Engineer: What is the target?

Analyst: A DUF3558 domain-containing protein from Notoacmeibacter, possibly just one domain of it. The site combines strands, loops and a little helix, with exposed hydrophobic side chains among charged ones.

Engineer: The target sequence is: MQSVLVRAIGRRPGKGTLVAAIFLVAAACPSEAAESRYQTIDTATDCELLSEQLEGGSSSFLCDGPAETPFIEDHGDLRTSVAYGIDETQGERNWESFTPFNFPRPTIEWRFRDGSSEPFATIRRWSVETGSEDGARDWSILVVSRIGETPQTACTVGYIDARRIENANVMARIIADAIAEDFHCRDYPPIYRPDDRQLRAIVSR

The starting binder, a nanobody numbered sequentially along its chain, is: EVQLVESGGGLVQAGESLRLSCAASGSTSGIYRMGWYRQPPGKQREGVAAINIFGNIKYAESVKGRFAISKANAKNTVYLQMNSLRPEDTAVYYCKVWLYDASYWGQGTQVTVSS

Analyst: All structures and effects on binding here are computational predictions, not measurements.

Engineer: The first candidate has threonine in place of Ala50 and arginine in place of Phe54, both in CDR2, and phenylalanine in place of Tyr100 in CDR3. Which way does binding move?

Analyst: Sharply downward in the prediction, with no reliable pose. Phe54 ordinarily rests against the target's Thr43, Ala44, Phe61, His75 and Phe103. Arginine may suit that largely nonpolar patch poorly, but the replacements cannot be separated.

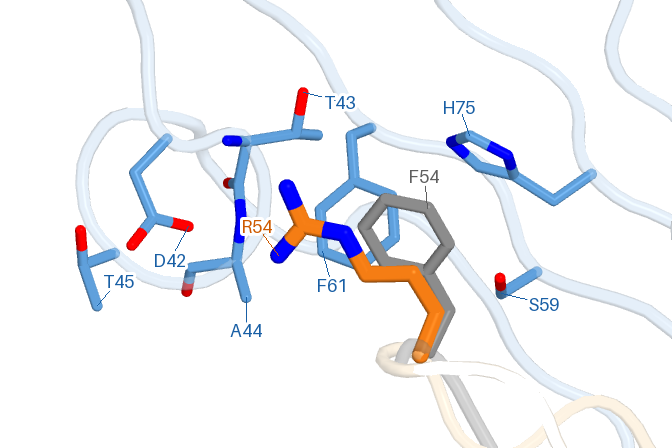
Arginine in place of Phe54, overlaid on the earlier pose near target Phe61 and His75, with the old side chain gray, the new orange and target residues blue. Here and below, any dashes link polar atoms that lie close in one sampled model; the description keeps to bonds found in a majority of the models.

Engineer: Do tyrosine in place of Trp98 and aspartate in place of Tyr100, both in CDR3, gain affinity?

Analyst: No, predicted affinity falls, and the pose is uncertain. Trp98 only grazes target Glu129, while Tyr100 lies against target Phe103, Arg105 and Pro106. Aspartate would offer less surface there than a ring.

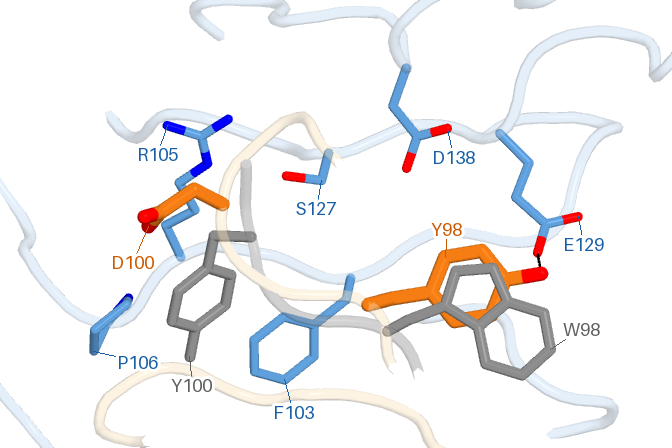
Aspartate in place of Tyr100 and tyrosine in place of Trp98, near target Phe103, Arg105 and Glu129.

Engineer: Briefly, what do valine in place of Ile57, arginine in place of Tyr100 and glutamate in place of Asp101 do?

Analyst: They severely erode predicted binding, leaving no dependable pose. In the starting design, Ile57 makes a backbone hydrogen bond with target Gly56, and Asp101 pairs with target Arg105. The new arginine might repel Arg105, though that is untested alone.

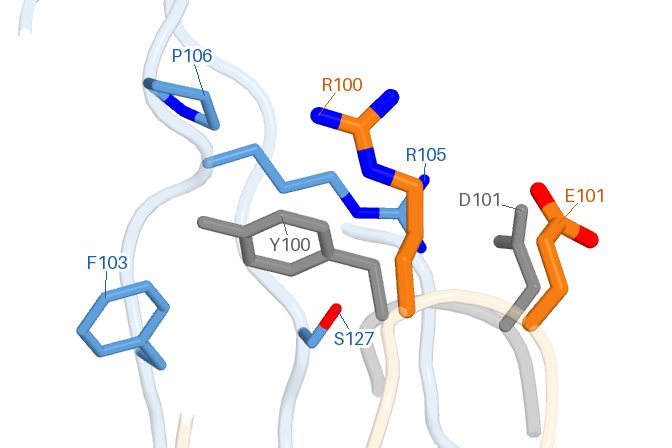
Arginine in place of Tyr100 and glutamate in place of Asp101, overlaid on the earlier pose near target Arg105.

Engineer: Gain, loss or no change from asparagine in place of Phe54, arginine in place of Lys58 and isoleucine in place of Tyr100?

Analyst: A large predicted loss, again without a settled pose. Arginine could in principle keep Lys58's salt bridge to target Asp77, but the other replacements remove aromatic packing, and asparagine is small and polar.

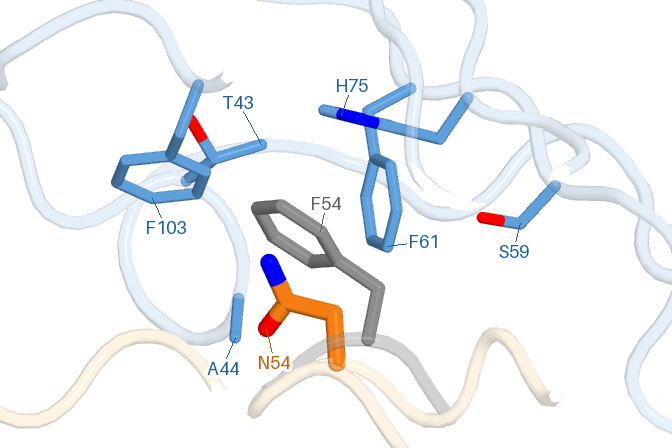
Asparagine in place of Phe54, overlaid on the earlier pose near target Ala44, Phe61 and His75.

Engineer: Is binding better or worse with phenylalanine in place of Gly55, leucine in place of Asn56 and proline in place of Asp101?

Analyst: Much worse, the prediction says, with no convincing placement. Binder Gly55 skims target Gly56, and Asn56 touches target His75. Added bulk may disturb CDR2, while proline cannot keep the salt bridge to target Arg105.

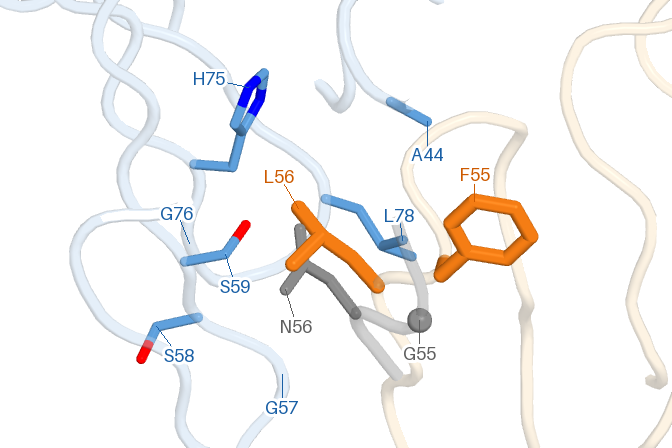
Leucine in place of Asn56 and phenylalanine in place of Gly55, near target Ser59 and His75.

Engineer: Which direction does binding take with leucine in place of Ala50 and phenylalanine in place of Ile53?

Analyst: Downward, as modelled, and the pose is unresolved. Ala50 brushes target Leu78, and Ile53 leans on target Phe103. Both replacements are larger, so crowding is possible. The starting sequence remains the working design.

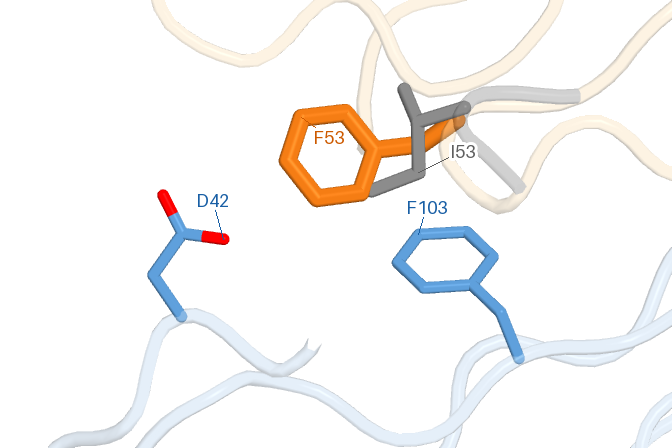
Phenylalanine in place of Ile53, near target Asp42 and Phe103.

Engineer: Is alanine in place of Lys58 a gain-of-affinity replacement?

Analyst: Yes, predicted affinity improves, and this becomes the working design. Alanine still touches target Leu78 and Phe101 but gives up the salt bridge to Asp77. Binder Trp105 also stops packing against target Asp134. Perhaps a compact side chain fits this hydrophobic spot well enough to outweigh the lost charge pair.

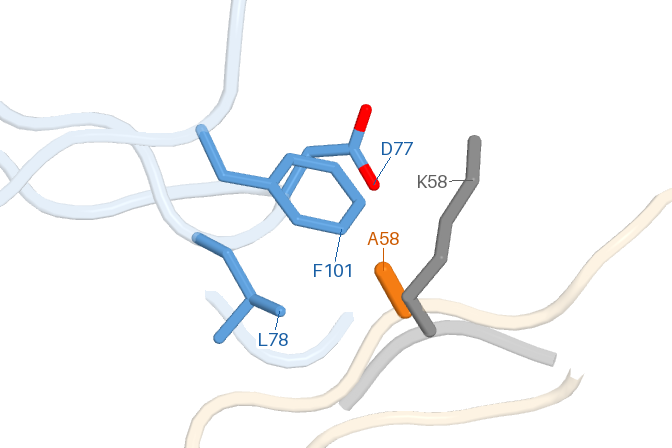
Alanine in place of Lys58, near target Asp77, Leu78 and Phe101.

Engineer: How do lysine in place of Ile53, leucine in place of Phe54 and proline in place of Ala102 change binding?

Analyst: They boost predicted binding greatly, and all are carried forward. Lys53 keeps contact with target Phe103. Leu54 covers the same patch as phenylalanine and recovers target Phe61, which had slipped out of contact. Position 102 makes no steady contact either way, but neighbouring Asp101 switches from target Arg105 to Arg137. Better fit or a reshaped CDR3 could contribute, and no replacement earns sole credit.

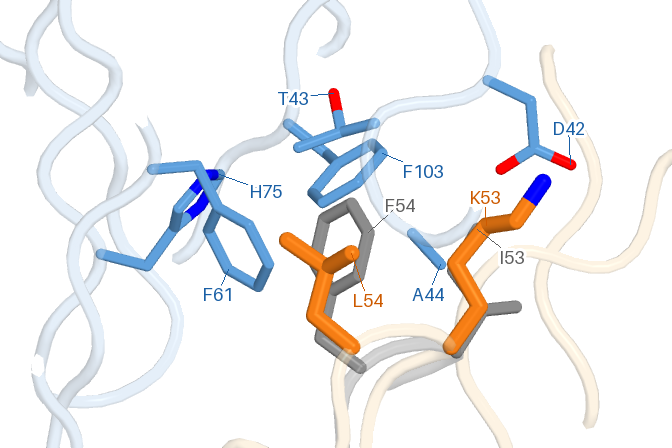
Leucine in place of Phe54 and lysine in place of Ile53, near target Asp42, Phe61 and Phe103.

Engineer: Gain or loss from histidine in place of Ala58 and glutamine in place of Tyr100?

Analyst: A predicted loss. Histidine adds a hydrogen bond to target Asp77, while Gln100 keeps tyrosine's packing partners and makes backbone hydrogen bonds to target Arg105 and Ser127. However, binder Lys53 and Leu54 leave target Phe103. Extra polar contacts need not mean a better design.

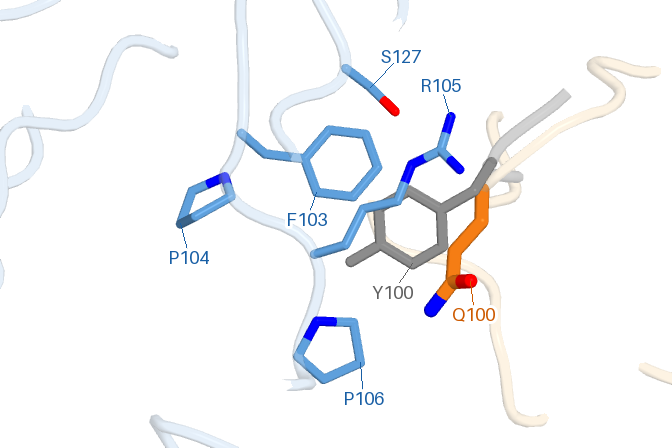
Glutamine in place of Tyr100, near target Phe103, Arg105 and Ser127.

Engineer: Does binding get better or worse with tyrosine in place of Leu54, threonine in place of Asn56 and tryptophan in place of Ala58?

Analyst: Most likely far worse, by the prediction. Trp58 hydrogen-bonds to target Asp77, but Tyr54 loses target Phe61, His75 and Phe103. Thr56 touches target Gly57 and lacks asparagine's hydrogen bond to Ser59. The larger rings may push CDR2 out of position.

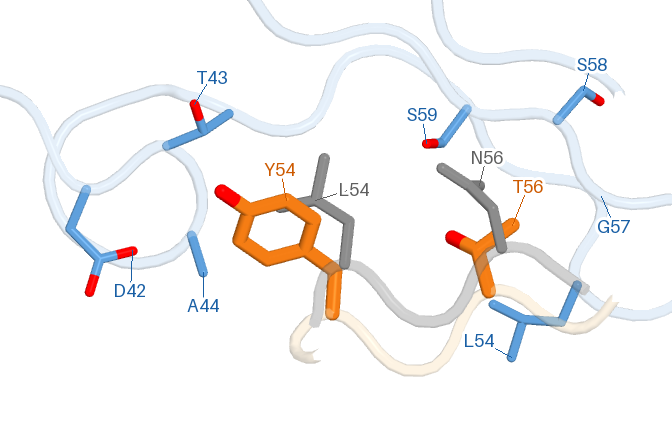
Tyrosine in place of Leu54 and threonine in place of Asn56, near target Thr43, Ala44 and Gly57.

Engineer: Which way does binding go with methionine in place of Arg33 in CDR1 and asparagine in place of Gly55?

Analyst: Strongly upward in the prediction, so both join the working design. Arginine packs against target Phe101 alone, whereas methionine also reaches Leu78 and Phe103. Binder Trp98 gains target Phe103 and drops its hydrogen bond to Glu129, while Lys53 and Leu54 let go of Phe103. Asn55, like glycine, only skims target Gly56. A flexible nonpolar chain plausibly suits this cluster, though methionine is not tested alone.

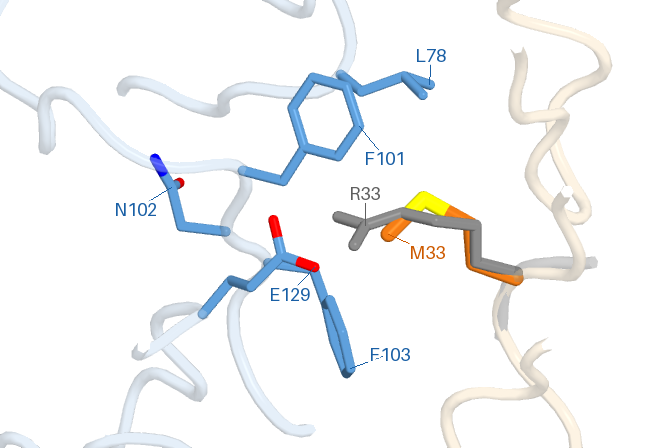
Methionine in place of Arg33, near target Leu78, Phe101 and Phe103.

Engineer: Do aspartate in place of Ala50 and valine in place of Tyr100 raise affinity?

Analyst: No, predicted affinity drops steeply, and no trustworthy pose emerges. Aspartate would put a charge beside target Leu78 and Phe101. Valine may be too short to match tyrosine's reach across target Phe103, Arg105 and Pro106.

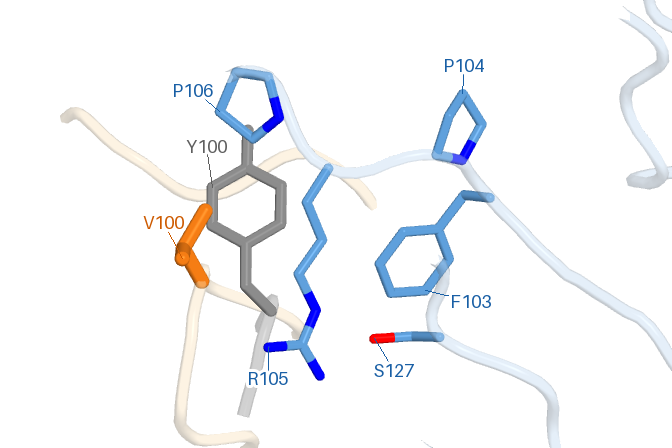
Valine in place of Tyr100, near target Phe103, Arg105 and Pro106.

Engineer: What does serine in place of Asn56 do?

Analyst: It badly erodes predicted binding. Serine bonds to the backbone of target Gly57 instead of to Ser59. Binder Ile57 loses its backbone bond with target Gly56, and Met33 loses target Phe103. With just this replacement made, the inference is that asparagine helps keep CDR2 aligned.

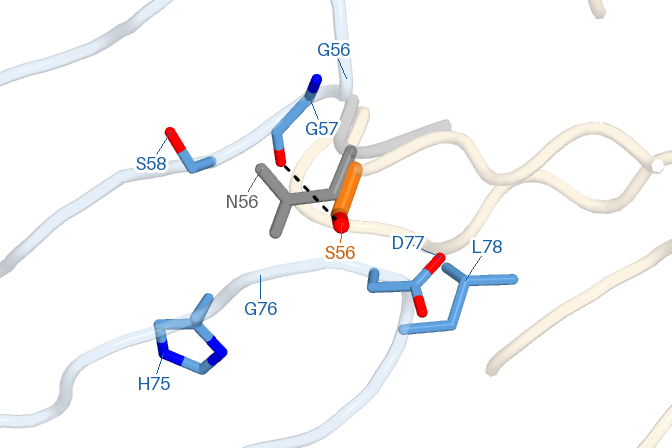
Serine in place of Asn56, near target Gly56 and Gly57.

Engineer: Gain, loss or no change from methionine in place of Tyr32 and arginine in place of Tyr100?

Analyst: A heavy predicted loss. Met32 still touches target Phe103. Arg100 keeps the backbone bonds but loses that ring, and brings positive charge beside target Arg105. Binder Met33 also loses target Phe101, suggesting looser hydrophobic packing.

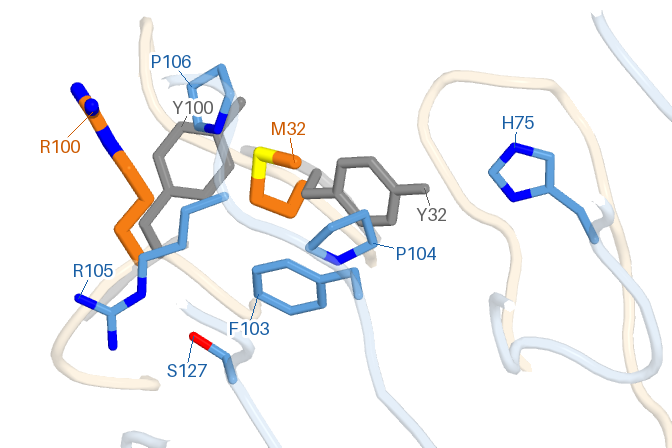
Arginine in place of Tyr100 and methionine in place of Tyr32, near target Phe103 and Arg105.

Engineer: Better or worse with tyrosine in place of Asn56 and lysine in place of Ser103 in CDR3?

Analyst: Far worse, as predicted. Tyr56 keeps the bond to target Ser59 and adds Glu52 and Phe61. Lys103 swaps serine's hydrogen bond to target Asp138 for a salt bridge. Yet binder Met33 loses target Phe103, Leu54 loses Phe61, and Ile57's backbone bond disappears. The new contacts may come at the cost of the existing fit.

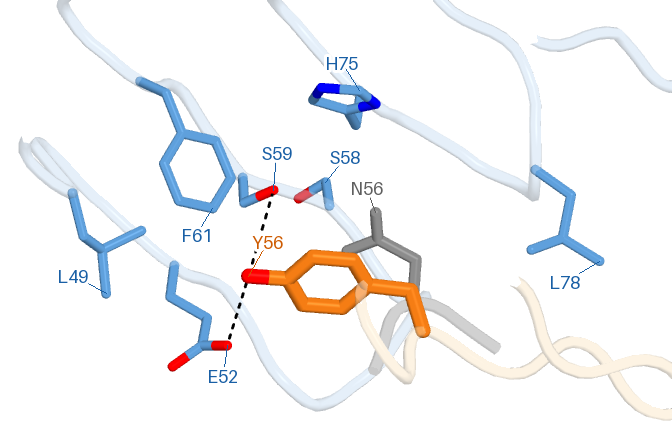
Tyrosine in place of Asn56, near target Glu52, Ser59 and Phe61.

Engineer: What direction does binding take with glycine in place of Asn55, lysine in place of Ala58 and glutamate in place of Trp98?

Analyst: Steeply downward in the model. Gly55 changes little locally, and Lys58 restores the salt bridge to target Asp77. Glu98 still touches target Phe103 but sits near the acidic Glu129 and Asp138, so repulsion may contribute. Binder Asn56 and Ser103 also lose their hydrogen bonds.

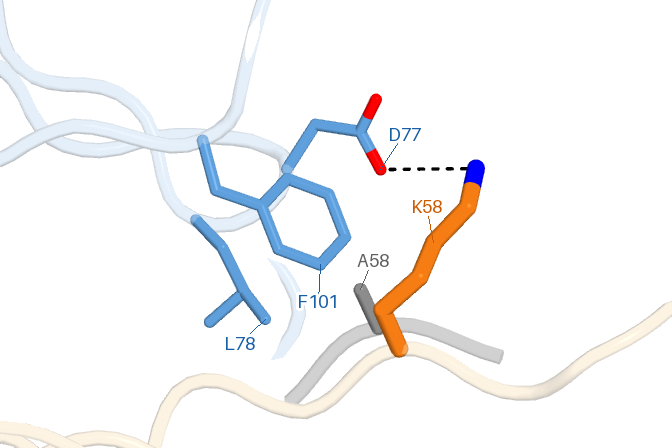
Lysine in place of Ala58, near target Asp77, Leu78 and Phe101.

Engineer: Does proline in place of Ala58 improve affinity?

Analyst: No, it greatly reduces predicted affinity. Proline keeps target Asp77 and Leu78 but loses Phe101, and neighbouring Ile57 loses its backbone bond with target Gly56. Proline's constrained backbone may distort this stretch, so compactness alone seems insufficient.

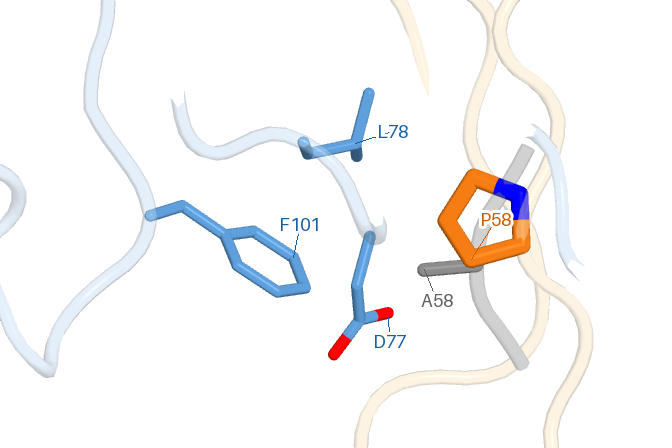
Proline in place of Ala58, near target Asp77, Leu78 and Phe101.

Engineer: How do leucine in place of Tyr32 and phenylalanine in place of Leu54 affect binding?

Analyst: They erode predicted binding substantially. Both positions keep their partners, so their own contacts do not explain it. Elsewhere, binder Ile57 loses its backbone bond and Ser103 its hydrogen bond to target Asp138, hinting at a shifted fit.

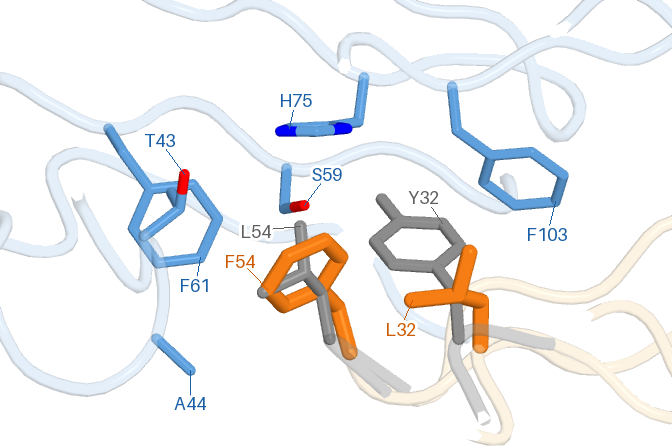
Phenylalanine in place of Leu54 and leucine in place of Tyr32, near target Phe61, His75 and Phe103.

Engineer: Which design is best overall?

Analyst: The one carrying Met33, Lys53, Leu54, Asn55, Ala58 and Pro102. It is predicted to bind far better than the start, with a confidently modelled interface.

Its sequence is: EVQLVESGGGLVQAGESLRLSCAASGSTSGIYMMGWYRQPPGKQREGVAAINKLNNIAYAESVKGRFAISKANAKNTVYLQMNSLRPEDTAVYYCKVWLYDPSYWGQGTQVTVSS

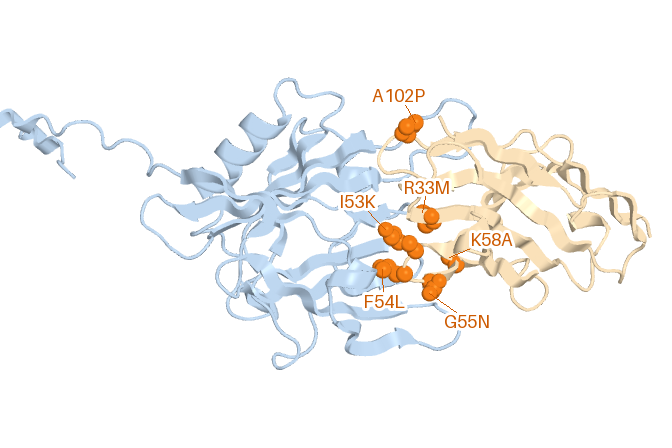
The final complex, with the target pale blue, the binder pale orange and side chains that differ from the start as orange spheres.

Engineer: What does this target want from a binder?

Analyst: The predictions favor nonpolar and aromatic cover for target Leu78, Phe101 and Phe103, supplied by binder Tyr32, Met33, Trp98, Tyr100 and a small Ala58. Leucine at binder position 54 suits the patch around target Phe61 and His75. Asn56 bonding to target Ser59, and Ile57 pairing with the backbone of target Gly56, appear to hold CDR2 in place.

Around that core, the favored design matches charges: binder Lys53 with target Asp42, Lys96 with Glu129, framework Arg45 with Asp134, and Asp101 with Arg137 and Arg163. Binder Ser103 adds a hydrogen bond to target Asp138.

The clearest things to avoid in the binder are serine at 56 and proline or a return to lysine at 58. Every candidate that replaces Tyr100, enlarges Ala50, puts a polar group at 54 or adds an acid at 98 also fares worse, though always alongside other replacements. The predictions favor preserving the packing and backbone pairing over collecting extra hydrogen bonds and salt bridges.